Biochemist: The target is a dynein light chain from Opisthorchiidae, or possibly one domain of it: MSEETQQRAVVKSAVMSEEMLNEAIYISADVVKKHKKQKKIAEEVKKAMDKKYGPTWHCVVGKDYGSFVTFDAKNLLFFYLDDQAILLFKRG

The starting binder is a nanobody, numbered sequentially rather than by an antibody scheme: DVQLVESGGGLVQAGGSLRLSCAASGFTFSSSNMYWGRQAPGKGREWVSGIRASGGSTAYASSVKGRFTISRDNAKNTLYLQMNNLKPEDTALYYCVKNAIPPGVLLENLLYNSYWGQGTQVTVSS

Where do they meet?

Structural biologist: All the structures and outcomes here are computed, and none is measured. The site combines a target strand, Gln7 to Val11, with a helix running through Glu18, Leu21, Asn22, Ile25 and Tyr26. The binder's CDR3 pairs with the strand, backbone to backbone, and lays side chains against the helix. Its CDR2 reaches the target's Gln6 and Arg8. Each candidate is compared with the incumbent, the best design so far.

Biochemist: Take glutamine in place of Ile101, in CDR3.

Structural biologist: That is predicted to destabilize the complex. The isoleucine rests against the target's Asn22 and Ile25, whereas the candidate has no reliable pose. A flexible polar side chain probably suits that greasy patch less well.

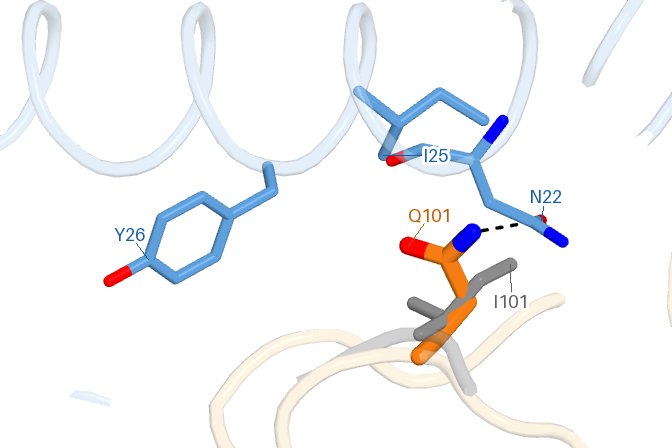
Glutamine in place of Ile101 near the target's Asn22, Ile25 and Tyr26, with the old side chain gray, the new one orange and target residues blue. Each close-up shows one of several predicted models, with close polar atoms joined by dashes; the text goes by what most predictions agree on, which may be fewer bonds.

Biochemist: What about valine in place of Asn109, also in CDR3?

Structural biologist: A less stable complex is predicted, with an uncertain pose. The asparagine lies against the target's Val10 and hydrogen-bonds to the backbone of Val11. Valine's side chain cannot make that bond, which may explain the loss.

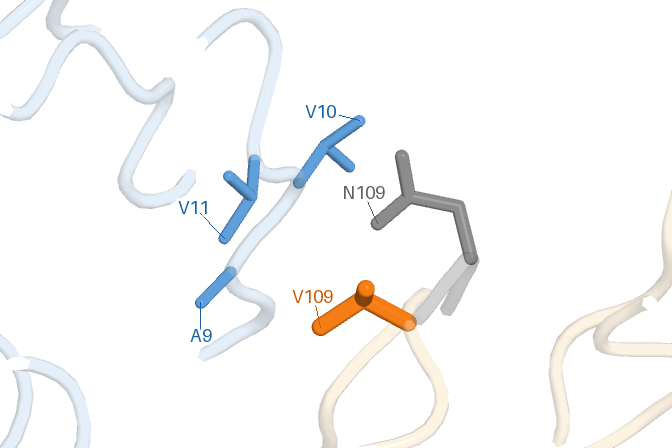
Valine in place of Asn109, beside the target's Ala9, Val10 and Val11.

Biochemist: In CDR2, threonine in place of Ser54?

Structural biologist: The swap is predicted to destabilize the complex. The serine has no lasting hold on the target, yet the candidate cannot be placed confidently. The contacts don't explain this one.

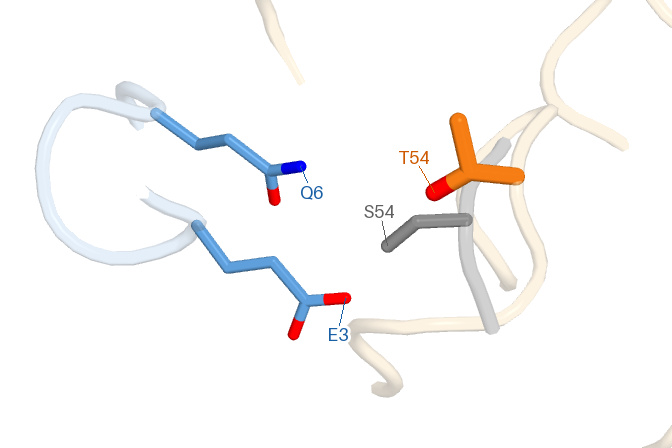
Threonine in place of Ser54, with the target's Glu3 and Gln6.

Biochemist: And asparagine in place of Ala59, in the same loop?

Structural biologist: The prediction is again destabilizing. The alanine only grazes the target's Arg8, and no clear pose emerges with asparagine. There may be little room here for a larger side chain.

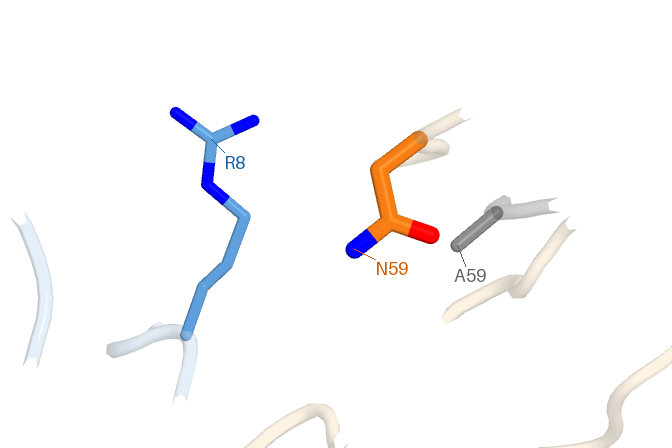
Asparagine in place of Ala59, near the target's Arg8.

Biochemist: How does serine in place of Arg52 fare, also in CDR2?

Structural biologist: It is predicted to stabilize the complex, and this candidate becomes the incumbent. The arginine leans on the target's Gln6 and hydrogen-bonds to it, while serine hardly reaches it. However, the binder's Ser57 now settles against Gln6, and the backbone of Thr58 bonds to the target's Arg8. Removing a long, positive side chain may let the loop sit better beside that target arginine.

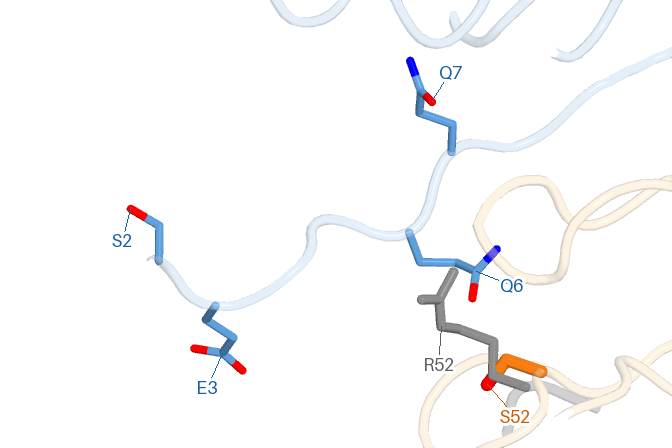
Serine in place of Arg52, with the target's Ser2, Glu3, Gln6 and Gln7.

Biochemist: Back in CDR3, aspartate in place of Leu106?

Structural biologist: That is predicted to destabilize the complex severely. The leucine touches the target's Gln6, and its backbone pairs with Gln7 and Ala9. With aspartate the pose becomes doubtful. Aspartate is a poor strand former and costly to shield from water, so it plausibly upsets the pairing.

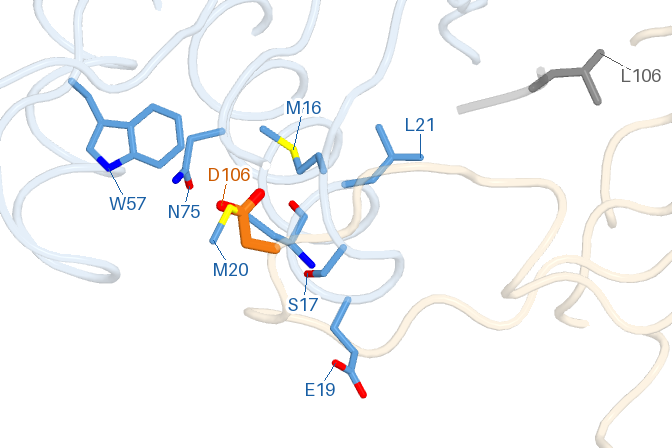
Aspartate in place of Leu106, with the variant laid onto the earlier design's pose and target residues including Met16, Met20 and Leu21 drawn.

Biochemist: What does histidine in place of Asn109 do?

Structural biologist: The complex is predicted to be much less stable, and no pose is trustworthy. Histidine can form hydrogen bonds, but its ring may not fit against the target's Val10 while reaching the Val11 backbone. Together with the valine result, this suggests the position needs both asparagine's shape and its amide.

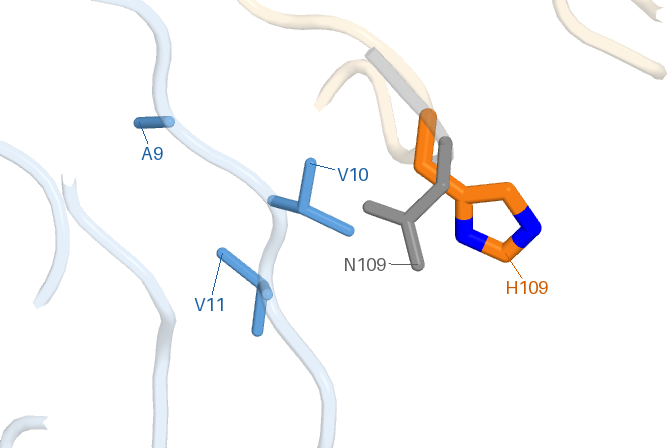
Histidine in place of Asn109, beside the target's Ala9, Val10 and Val11.

Biochemist: Consider glycine in place of Ala100, early in CDR3.

Structural biologist: Here the prediction is a more stable complex, so the swap joins Ser52 in the incumbent. Both residues merely brush the target's Asn22. The gains lie further along the loop, where the binder's Val105 meets the target's Leu81 and the binder's Leu107 meets Ala9. Glycine's backbone freedom may help those hydrophobic side chains seat themselves.

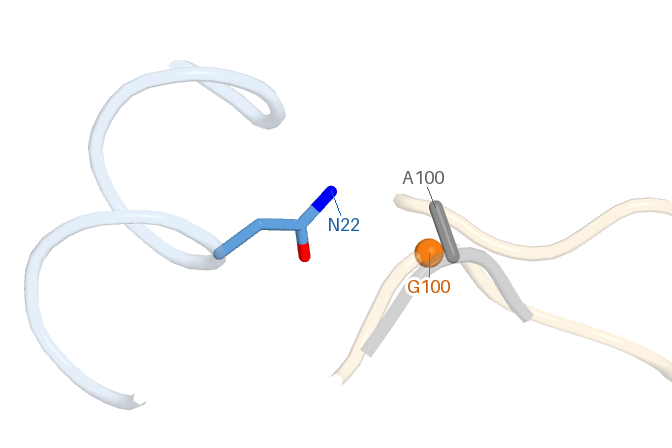
Glycine in place of Ala100, near the target's Asn22.

Biochemist: And tryptophan in place of Ala59?

Structural biologist: Strong destabilization is predicted. Alanine's faint contact with the target's Arg8 gives way to an unresolved pose. Asparagine and tryptophan differ in chemistry but both exceed alanine in size, so crowding is a reasonable inference.

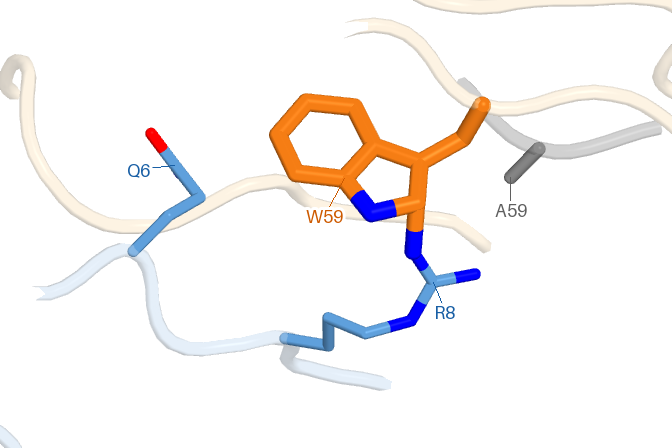
Tryptophan in place of Ala59, with the target's Gln6 and Arg8.

Biochemist: What happens with leucine in place of Ile101?

Structural biologist: It is predicted to destabilize the complex greatly. Leucine still contacts the target's Asn22 and Ile25, but the binder's Val105 comes away from Ile25 and Leu81, and its Asn113 loses a hydrogen bond to Asn22. Hydrophobicity alone seems insufficient. Isoleucine's branch next to the backbone, which glutamine also lacks, may keep the loop in position.

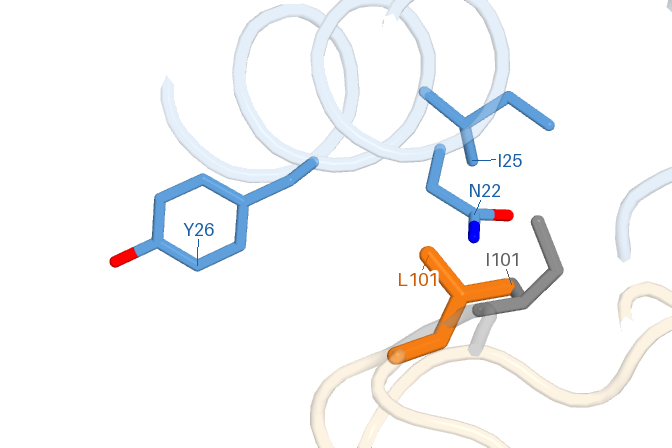
Leucine in place of Ile101, against the target's Asn22, Ile25 and Tyr26.

Biochemist: Further along CDR3, asparagine in place of Val105?

Structural biologist: The predictions show a large loss of stability. The valine nestles among the target's Ala9, Ile25 and Leu81, bridging strand and helix, and the candidate has no dependable pose. An amide there would probably give up water without finding hydrogen-bond partners.

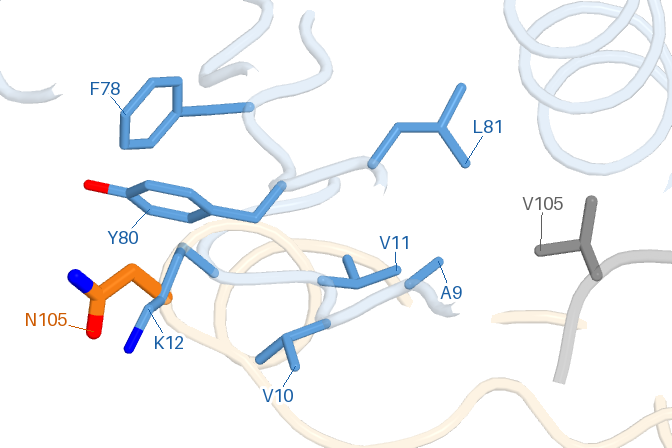
Asparagine in place of Val105, with the variant laid onto the earlier design's pose and target residues including Ala9, Val11 and Leu81 drawn.

Biochemist: How about serine in place of Asn113, late in CDR3?

Structural biologist: Predicted stability is essentially unchanged, and the incumbent stays. The asparagine lies against the target's Glu18 and bonds to Asn22, while serine only skims Glu18. The binder's Ser57 and Leu106 also let go of the target's Gln6. These contacts appear to contribute little.

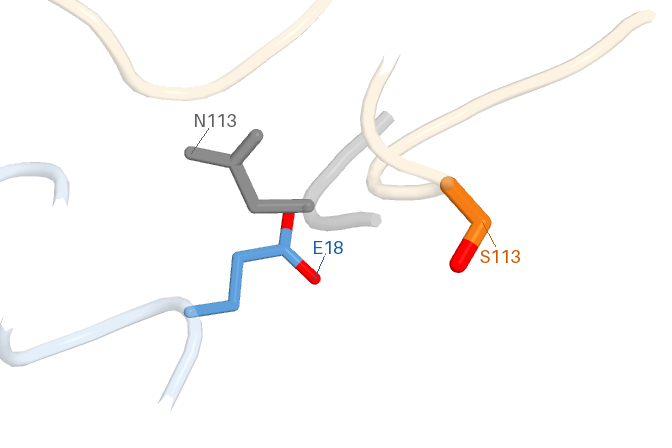
Serine in place of Asn113 near the target's Glu18, with the old binder laid onto the new pose.

Biochemist: Over in CDR1, aspartate in place of Ser31?

Structural biologist: The swap is predicted to be about neutral and is not kept. Neither residue makes a steady contact with the target, which probably explains why the charge is tolerated. Elsewhere, the binder's Asn109 gains contact with the target's Val11, and its Asn113 loses the bond to Asn22.

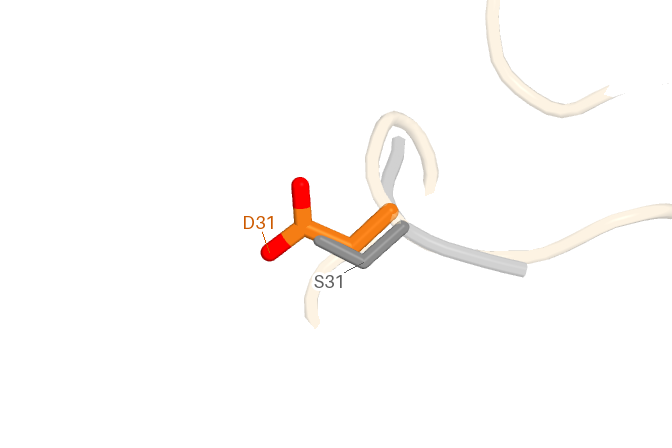
Aspartate in place of Ser31, with no target residue close enough to be drawn.

Biochemist: What of lysine in place of Glu108, in CDR3?

Structural biologist: That is predicted to destabilize the complex sharply. The glutamate forms a salt bridge with the target's Arg8. Lysine keeps the backbone pairing with Ala9 and rests on Arg8 and Val10, but it sets two positive charges side by side. The binder's Asn113 also loses hold of Glu18 and Asn22. Trading attraction for repulsion is the likeliest cause.

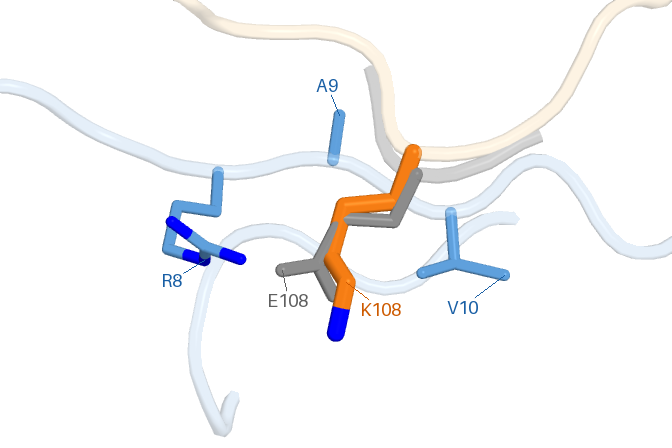
Lysine in place of Glu108, beside the target's Arg8, Ala9 and Val10.

Biochemist: And glutamate in place of Tyr112, in the same loop?

Structural biologist: It is predicted to stabilize the complex substantially, making this candidate the incumbent. By now the tyrosine only grazes the target's Ala14 and Glu18, and glutamate makes no persistent contact. The binder's Ile101 gains the target's Leu21, while its Asn113 releases Glu18 and Asn22. Shedding the ring may let the loop settle differently on the helix, though the contacts only partly explain so large a gain.

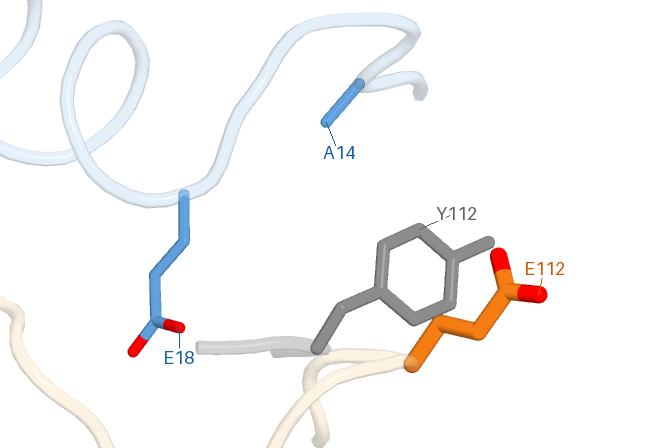
Glutamate in place of Tyr112, with the target's Ala14 and Glu18.

Biochemist: Then aspartate in place of Pro102, also in CDR3?

Structural biologist: A far less stable complex is predicted. The proline sits against the target's Tyr26, and with aspartate the binder has no convincing placement. Proline both stiffens a loop and stacks well on aromatic rings, and aspartate likely forfeits both benefits.

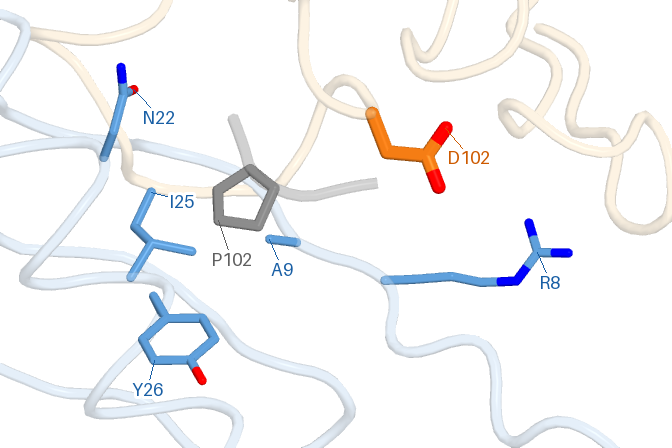
Aspartate in place of Pro102, with the variant laid onto the earlier design's pose and the target's Asn22, Ile25 and Tyr26 among the residues drawn.

Biochemist: What about arginine in place of Tyr115, where CDR3 ends?

Structural biologist: Little change in stability is predicted, so the incumbent stands. The tyrosine scarcely reaches the target's Glu18, and arginine forms no lasting contact despite its opposite charge. The binder's Ile101 loses Leu21 at no evident cost.

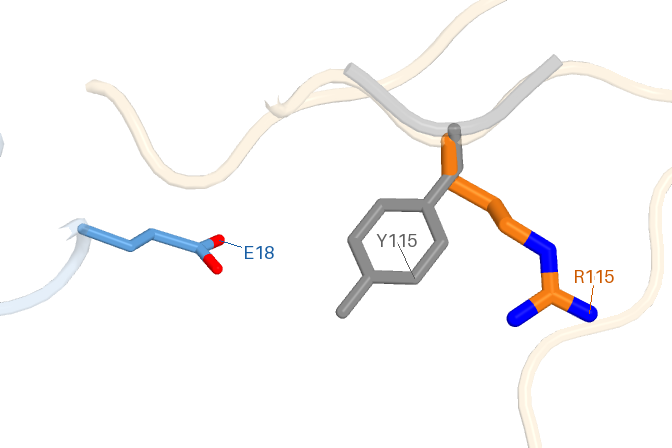
Arginine in place of Tyr115, near the target's Glu18.

Biochemist: Which design is best overall?

Structural biologist: The one carrying serine in place of Arg52, glycine in place of Ala100 and glutamate in place of Tyr112. It is predicted to form a much more stable complex than the starting binder, with a confidently modelled interface. Its sequence is: DVQLVESGGGLVQAGGSLRLSCAASGFTFSSSNMYWGRQAPGKGREWVSGISASGGSTAYASSVKGRFTISRDNAKNTLYLQMNNLKPEDTALYYCVKNGIPPGVLLENLLENSYWGQGTQVTVSS

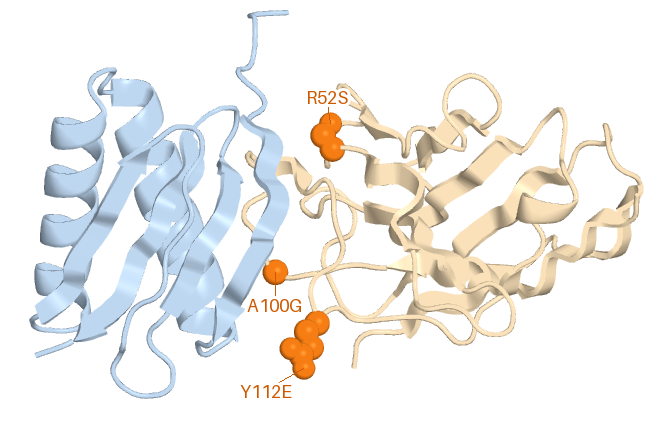
The whole final complex, with the target pale blue, the binder pale orange and the side chains that differ from the start as orange spheres.

Biochemist: So what does this target want from a binder?

Structural biologist: The predictions favor a CDR3 whose backbone, at Gly104, Leu106 and Glu108, pairs with the target's Gln7 and Ala9. Along that strand they favor hydrophobic Leu106, acidic Glu108 facing the target's Arg8, and the amide of Asn109 reaching the target's Val11 backbone. On the helix side they favor closely fitted nonpolar residues: the binder's Ile101 on Leu21 and Ile25, its Pro102 on Tyr26, and its Val105 among Ala9, Ile25 and Leu81.

Around that core, they favor small residues at binder positions 52, 59 and 100, and glutamate over tyrosine at 112, while 31, 113 and 115 tolerate the swaps tried. They argue against polar or charged replacements in the hydrophobic core, a positive charge facing Arg8, and assuming that a similar side chain is safe, as leucine at 101 and threonine at 54 show.